Editing an antibody Fv against a YCII-related domain-containing protein

The target was a YCII-related domain-containing protein from Bacillota.

Target sequence: MILYAAILKTIDPKKDAEILDVHKAYLQKYIDEGKIFAKGPFTDHSGGLVIYKVDSYEEAKKLAENDPAVLEKSRTLTLKEWRSNIE

Starting Fv, numbered sequentially along each chain: VH: EVQLVQSGAEVKKPGSSVKVSCKASGGTPIFADLSWVRQAPGQGLEWMGGIDTVIDETNYAQKFQGRVTITADESTSTAYMELSSLRSEDTAVYYCARRTGFYSKYGIKVISWGQGTLVTVSS VL: NFMLTQPHSVSESPGKTVTISCTRSSGSKIKFVAYWYQQRPGSAPTTVIYRKGYRPSGVPDRFSGSIDSSSNSASLTISGLKTEDEADYYCQSRESKSSRYVFGGGTKLTVL

Predicted structure:
């Protein structure tokens, strides 16, 4: 299936810690609605990965760019369309 | 400190429409999870509908489908609920509410509910 | 026909513990997530428990929320009851995979 990988790199750790609960609440809302397939932090503490399950790159981009961590610039965003082997 | 501030009380005649506003004072310009809820005198809370401006999605309770329109203006951080074809049983306090909290430089403050707007429908 | 059922009223003495139940009607396949709101007379509701039992800033830790998946129910527990806790309490949850929500009928808590 086509999924959308949002790679988040932490660039302001102090601000990131201040907004972490808001970032998690944002992600959890869209997990509950079935728009996030998977998410988690990288083990090297450099940031995290969010896999969006949505119908278009444009929807994934809206969701990823409006993540509080991206809006507040605690993390940078790289968004990729991913042709996965998951069914 | 972030608050949801609603427009003032209104008195309306049957058959007319009302449009209630809800402004996020000091908050973010987007509404990822904003609902409209009403409460008739002596009654419980009733969910009318909600809006998510991130994904441009609106949802309405079946009871209000066709009579309610929920919109938002992100440039003013203001949401609107318009209820048409008003009847006397639409007399209620109307609330806007968010289910999620958000951070500001003042920490996490959950702005869950506006102060309410009384709409009275009488002839 | 999705419904959230709450007891109409509960009462308990100051210092004691009360539990308010919220039972979801059958037919839902989504994980049960409940929100809890307090409404004092003449006031707007306030959120006391959101998602996964989290308390908003300023809500005392004597308020707690839990989910029992086997009974398809949520519970609000208030320990160390105070007279200021006397209010109406509403649960709310998502109806299904849609973004529609439903309130329970509300529970009047009396602190004797």
């Amino acid at each position: 299936m086509i999924l959308y990988a949002a790679i988040l790199k932490t660039i302001d750790p102090k601000k990131d810690a201040e907004i972490l609960d808001v970032h998690k609440a944002y992600l959890q809302k869209y997990i509950d609605e079935g728009k996030i397939f998977a998410k988690g932090p990288f083990t090297d503490h450099s940031g995290g990965l969010v896999i969006y399950k949505v119908d278009s790159y444009e929807e994934a981009k809206k969701l990823a760019e409006n993540d509080p961590a991206v809006l507040e610039k605690s993390r940078t965003l790289t968004l990729k369309e991913w042709r996965s082997n998951i069914e | 400190e972030v608050q949801l501030v609603q427009s003032g009380a209104e008195v309306k005649k049957p058959g007319s429409s009302v449009k209630v506003s809800c402004k996020a004072s000091g908050g973010t310009p987007i509404f990822a999870d904003l609902s409209w809820v009403r409460q008739a005198p002596g009654q419980g809370l009733e969910w009318m509908g909600g809006i998510d401006t991130v994904i441009d999605e609106t949802n309405y309770a079946q009871k209000f489908q066709g009579r309610v329109t929920i919109t938002a203006d992100e440039s003013t951080s203001t949401a609107y609920m318009e209820l048409s074809s008003l009847r006397s049983e639409d007399t209620a306090v109307y609330y806007c509410a968010r289910r999620t909290g958000f951070y500001s430089k003042y920490g996490i403050k959950v702005i869950s509910w506006g102060q309410g707007t009384l709409v009275t429908v009488s002839s | 026909n999705f419904m959230l059922t709450q007891p109409h009223s509960v009462s308990e003495s100051p210092g004691k513990t009360v539990t308010i139940s919220c039972t979801r009607s059958s037919g839902s396949k989504i994980k049960f997530v409940a929100y809890w709101y307090q409404q004092r007379p003449g006031s707007a509701p306030t959120t006391v428990i959101y998602r996964k039992g989290y308390r908003p800033s300023g809500v005392p830790d004597r308020f707690s929320g839990s989910i029992d998946s086997s009974s398809n129910s949520a519970s609000l527990t208030i320990s160390g009851l105070k007279t200021e806790d006397e209010a109406d309490y509403y649960c709310q949850s998502r109806e299904s995979k849609s973004s529609r929500y439903v309130f329970g009928g509300g529970t009047k808590l009396t602190v004797l």

All structures and binding outcomes were predicted from modeled complexes, and none was measured.

1. Heavy-chain isoleucine 30 to leucine and isoleucine 55 to tryptophan, modeled together, greatly destabilized the predicted complex. In the starting design, Ile30 in CDR-H1 touched target Asn66, while Ile55 in CDR-H2 lay against target Tyr30, Lys35 and Leu63. The variant could not be placed reliably. Tryptophan may have been too bulky for that recess, although neither edit was tested alone. The starting design remained the running best.

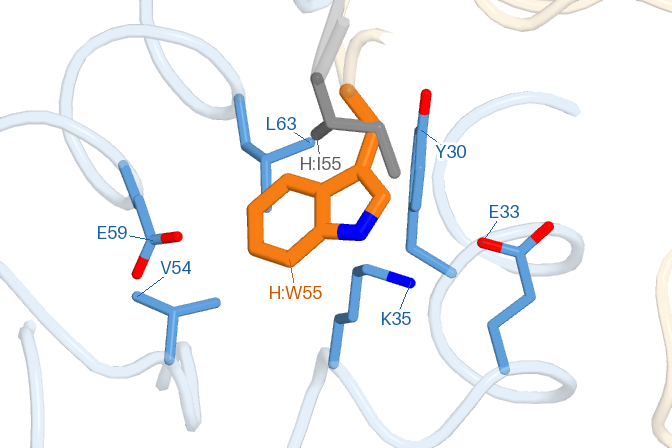
Heavy-chain isoleucine 55 (gray) to tryptophan (orange), with target Tyr30, Lys35 and Leu63 (blue). These views use one predicted model apiece and draw its polar contacts as dashes; the discussion ignores those that don't recur across predictions.

2. Heavy-chain aspartate 33 to threonine with tyrosine 103 to leucine was predicted to make the Fv bind worse. Asp33 in CDR-H1 had rested on target Lys29, and Tyr103 in CDR-H3 on target Glu18 and Ile19. No dependable pose emerged. Losing either the negative charge beside the lysine or the broad aromatic ring could have been responsible. Both edits were dropped.

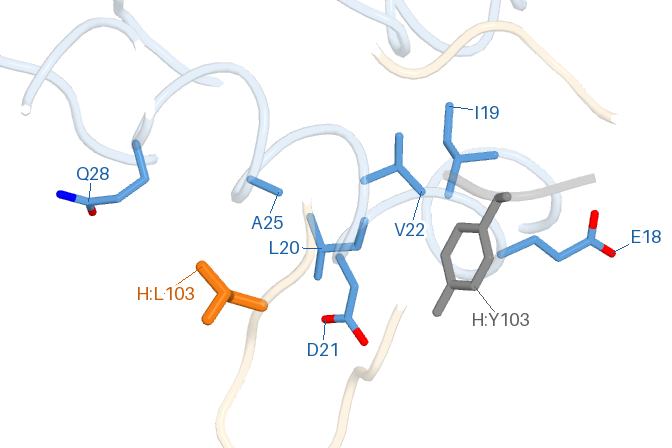
Heavy-chain tyrosine 103 to leucine, overlaid on the earlier pose, with target Glu18, Ile19 and Val22.

3. Heavy-chain aspartate 52 to glutamate with light-chain arginine 51 to leucine probably lowered affinity sharply, according to the model. Asp52 in CDR-H2 had formed a salt bridge with target Lys29 and a hydrogen bond with target Tyr30, whereas Arg51 in CDR-L2 only grazed target Gln28. Glutamate's extra methylene may have pushed the charge past its partners, but the variant's placement was uncertain and the light-chain edit may have contributed. Neither was kept.

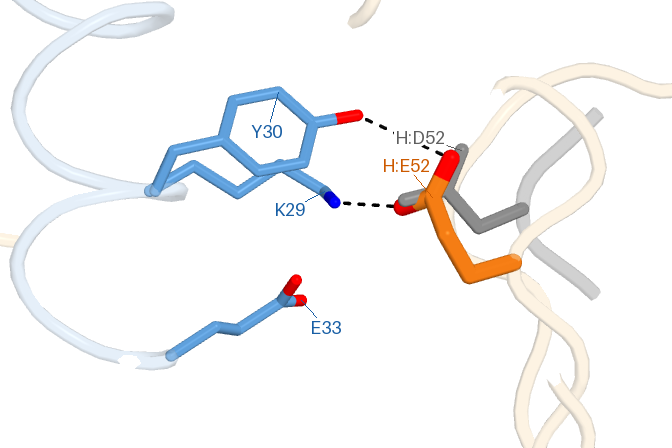
Heavy-chain aspartate 52 to glutamate, with target Lys29, Tyr30 and Glu33.

4. Light-chain serine 99 to lysine left predicted binding about on par with the running best. Ser99 in CDR-L3 had scarcely reached target Glu33, and the longer lysine lay against it. Despite the opposite charges, no salt bridge appeared, which may explain why the added contact counted for little. Serine stayed.

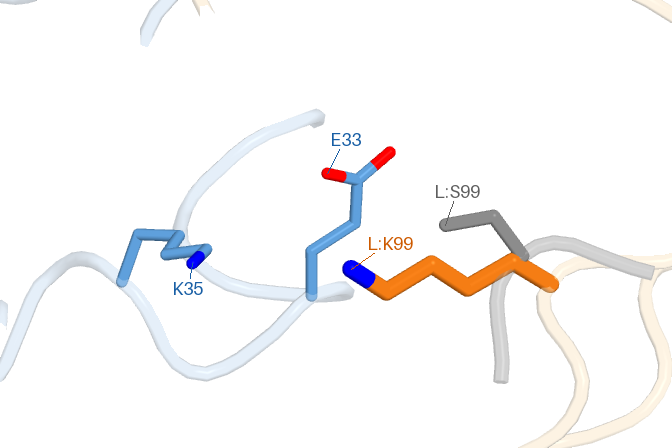
Light-chain serine 99 to lysine, with target Glu33 and Lys35.

5. After heavy-chain alanine 32 to tyrosine and light-chain tyrosine 54 to glutamate, computed binding improved. Heavy-chain Tyr32 in CDR-H1 preserved alanine's backbone hydrogen bond to target Lys29 and added packing against target Tyr26. Light-chain position 54 made no lasting contact before or after. The meeting of two aromatic side chains was the likelier cause, though the edits were never separated. Both entered the running best.

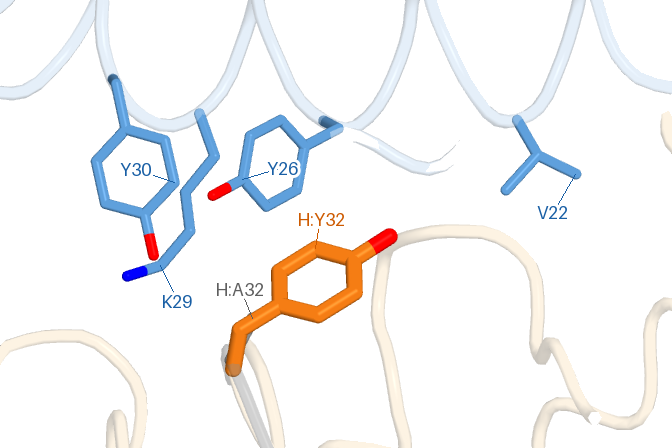
Heavy-chain alanine 32 to tyrosine, with target Tyr26 and Lys29.

6. Swapped into the running best, heavy-chain aspartate 33 to threonine and valine 110 to threonine impaired predicted binding. Thr33 still touched target Lys29, and position 110 in CDR-H3 had no steady contact in either form, but the pose shifted. Heavy-chain Tyr32 lost both its interactions, with neighboring Phe31 taking over target Tyr26, and heavy-chain Glu57 approached the like charge of target Glu59. The missing aspartate may have helped orient CDR-H1. The pair was discarded.

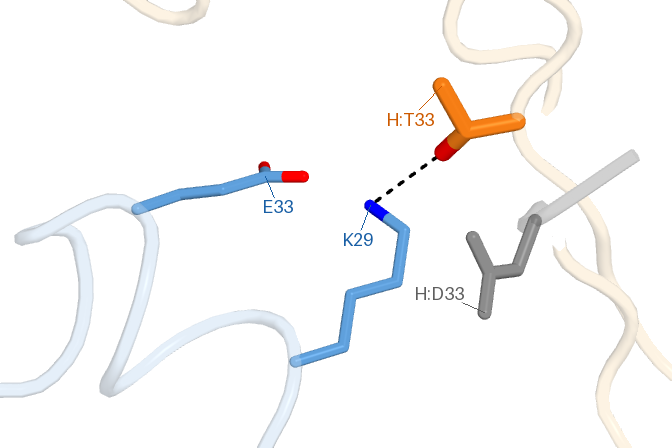
Heavy-chain aspartate 33 to threonine, with target Lys29 and Glu33.

7. When heavy-chain valine 54 to methionine was modeled, the complex was strongly destabilized. Val54 in CDR-H2 had sat against Lys62, Leu63 and Asn66 on a target helix. Methionine yielded no trustworthy pose, suggesting that this surface suited a compact, branched side chain better than a long, flexible one. Valine was retained.

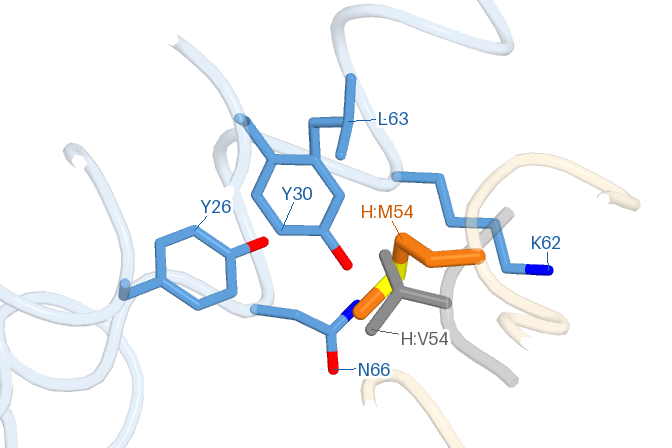
Heavy-chain valine 54 to methionine, with target Lys62, Leu63 and Asn66.

8. Heavy-chain aspartate 33 to alanine made the Fv bind worse in the prediction. Alanine still touched target Lys29, but heavy-chain Ile30 and Val54 lost contact with target Asn66 and Lys62, respectively. This single edit showed that Asp33 itself mattered, plausibly through attraction to the lysine even without a salt bridge. The running best was unchanged.

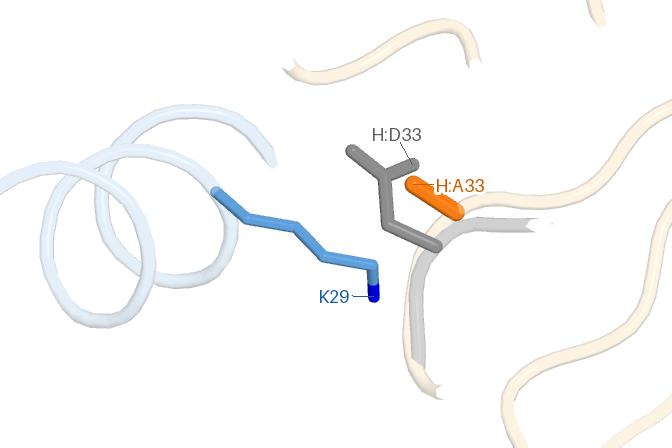
Heavy-chain aspartate 33 to alanine, with target Lys29.

9. Per the model, heavy-chain isoleucine 55 to leucine with tyrosine 106 to asparagine probably raised affinity. In the running best, Ile55 touched target Lys35 and Leu63. Leucine kept these and also reached target Tyr30 and Lys62, although heavy-chain Ile30 left target Asn66. Position 106 in CDR-H3 made no persistent contact either way. Leucine's different branching may have improved the fit without adding volume, but its share was not isolated. Both edits were carried forward.

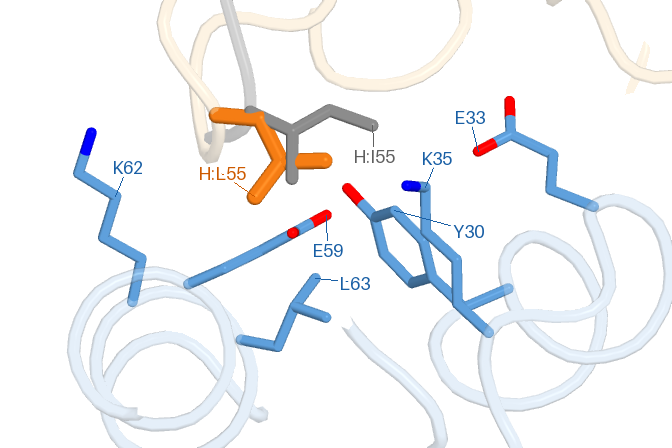
Heavy-chain isoleucine 55 to leucine, with target Tyr30, Lys35, Lys62 and Leu63.

10. Heavy-chain glycine 101 to leucine made the Fv superior to the running best in expected binding. Gly101 in CDR-H3 had only brushed target Ala25, whereas leucine settled against target Asp21 and Val22. Nearby, heavy-chain Tyr103 also reached that valine, and heavy-chain Lys109 gained a hydrogen bond to the backbone of target Glu18. The nonpolar side chain apparently filled a gap and helped seat the loop on the helix. The edit was kept.

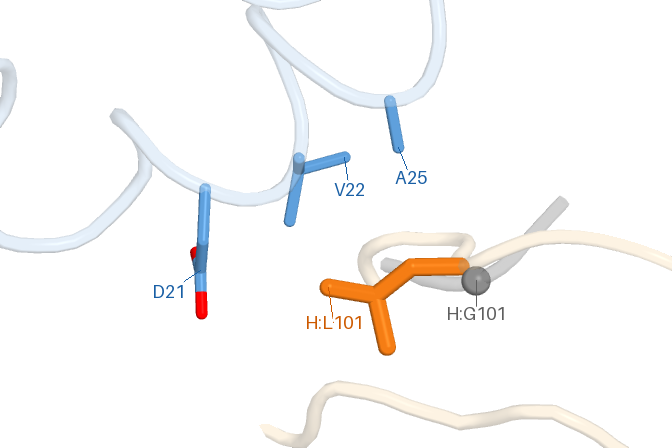
Heavy-chain glycine 101 to leucine, the old binder overlaid on the new pose, with target Asp21, Val22 and Ala25.

11. After light-chain arginine 94 to phenylalanine, predicted binding was greatly reduced. Arg94 in CDR-L3 had lain against target Asp32 and hydrogen-bonded to its backbone. Phenylalanine touched target Asp32 and Glu33 but could not donate that bond. The pose moved, and heavy-chain Leu55 lost target Tyr30 and Glu59. A new salt bridge from heavy-chain Arg99 to target Glu33 evidently did not compensate. Arginine stayed.

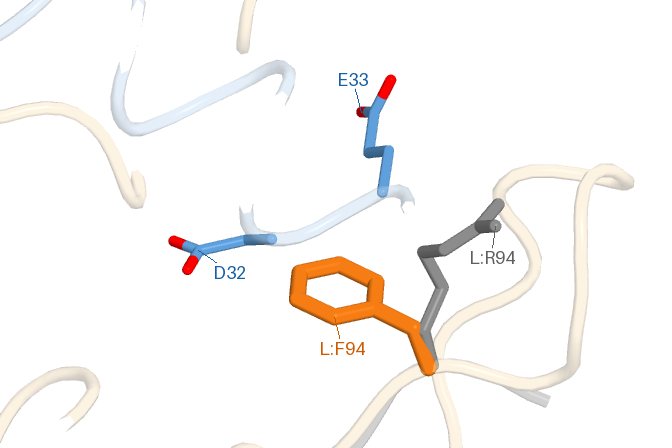
Light-chain arginine 94 to phenylalanine, the old binder overlaid on the new pose, with target Asp32 and Glu33.

12. Introduced into the running best, heavy-chain phenylalanine 31 to leucine and light-chain arginine 94 to phenylalanine severely impaired modeled binding. Heavy-chain position 31 had no stable contact in either form. The hydrogen bond to target Asp32 again vanished and the Fv shifted, costing heavy-chain Asp52 and Leu55 their packing against target Tyr30. Arginine's removal probably sufficed to explain the result. Neither edit was adopted.

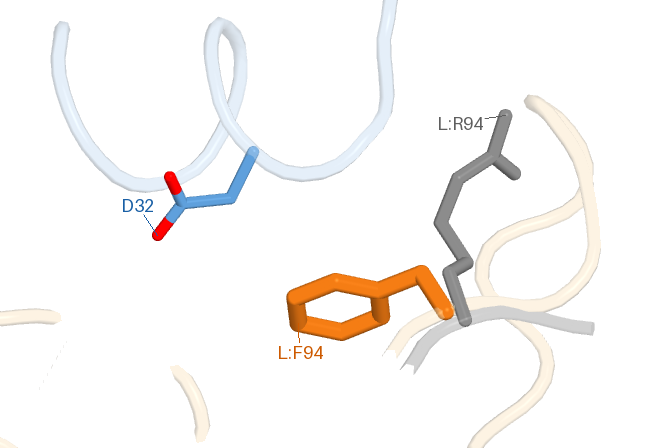
Light-chain arginine 94 to phenylalanine, the old binder overlaid on the new pose, with target Asp32.

13. When heavy-chain aspartate 33 to leucine and light-chain valine 33 to threonine were modeled, the complex was greatly destabilized. The aspartate had contacted target Lys29, while the valine in CDR-L1 merely skimmed target Asp32. No reliable pose was found. An uncharged group beside the lysine was again a plausible cause, though the size of the loss could not be assigned to either edit. Both were dropped.

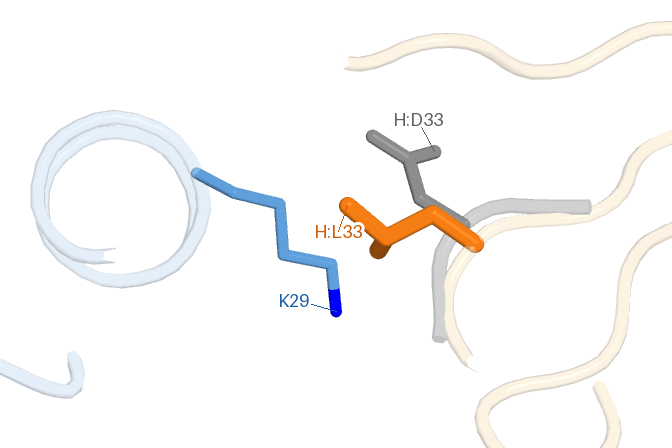
Heavy-chain aspartate 33 to leucine, with target Lys29.

14. Heavy-chain tyrosine 32 to isoleucine with leucine 101 to phenylalanine was computed to make the Fv bind worse. Ile32 retained target Tyr26 but lost target Lys29, and Phe101 met target Ala25 instead of Asp21 and Val22. Heavy-chain Lys109 also lost its hydrogen bond to target Glu18. Both replacements were hydrophobic, so shape presumably mattered at one or both positions. The running best stood.

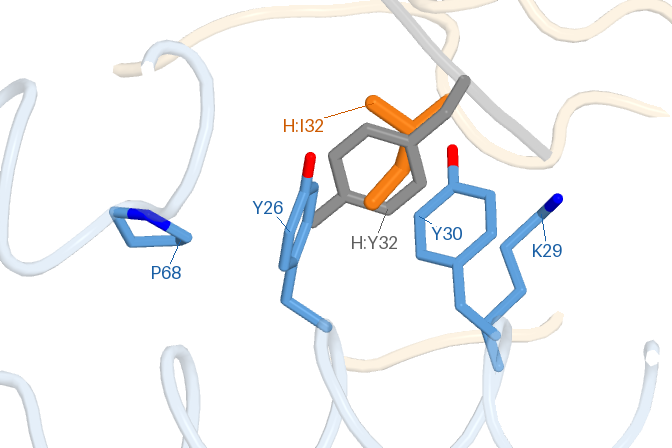
Heavy-chain tyrosine 32 to isoleucine, with target Tyr26 and Lys29.

15. Light-chain lysine 29 to threonine with arginine 94 to phenylalanine probably lowered affinity steeply, per the model. Position 29 in CDR-L1 made no consistent contact before or after. Once more, Phe94 touched target Asp32 without the hydrogen bond, and heavy-chain Leu55 lost target Tyr30. Heavy-chain Arg99 paired with target Glu33 but neared the like charge of target Lys29. The recurring pattern suggested that Arg94 helped position the whole Fv. Neither edit was kept.

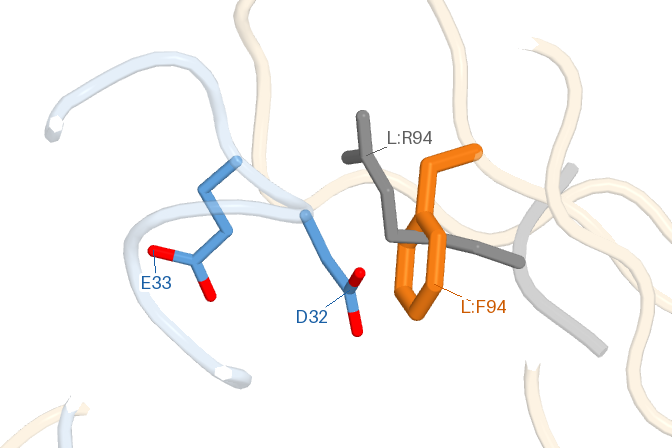
Light-chain arginine 94 to phenylalanine, with target Asp32 and Glu33.

The overall best design came from step 10 and was predicted, with a confidently modeled interface, to bind far better than the start. It carried heavy-chain Tyr32, Leu55, Leu101 and Asn106, and light-chain Glu54.

Final Fv: VH: EVQLVQSGAEVKKPGSSVKVSCKASGGTPIFYDLSWVRQAPGQGLEWMGGIDTVLDETNYAQKFQGRVTITADESTSTAYMELSSLRSEDTAVYYCARRTLFYSKNGIKVISWGQGTLVTVSS VL: NFMLTQPHSVSESPGKTVTISCTRSSGSKIKFVAYWYQQRPGSAPTTVIYRKGERPSGVPDRFSGSIDSSSNSASLTISGLKTEDEADYYCQSRESKSSRYVFGGGTKLTVL

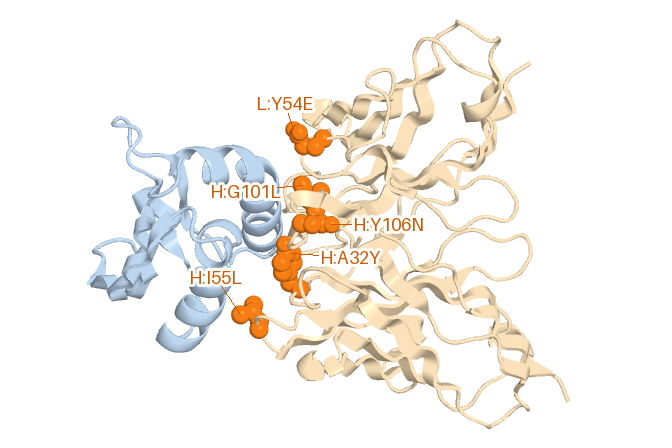
The whole final complex, with the target pale blue, the binder pale orange and the side chains that differ from the start as orange spheres.

The predictions favored precise polar contacts surrounded by closely fitted packing. Target Lys29 was best served by heavy-chain aspartates at 33 and 52, the latter also hydrogen-bonding to target Tyr30. The backbone of target Asp32 favored a hydrogen-bond donor, supplied by light-chain Arg94. Around these, the preferred heavy-chain residues were tyrosine at 32 against target Tyr26, compact valine at 54 and leucine at 55 around target Leu63, and leucine at 101 against target Asp21 and Val22, supported by heavy-chain Tyr103 and Lys109.

Single edits argued against alanine at heavy-chain 33, methionine at heavy-chain 54 and phenylalanine at light-chain 94. Paired edits warned, less decisively, against other neutral residues at heavy-chain 33, a longer acid at 52, aromatic bulk at 55 or 101, and aliphatic replacements for the tyrosines at 32 and 103.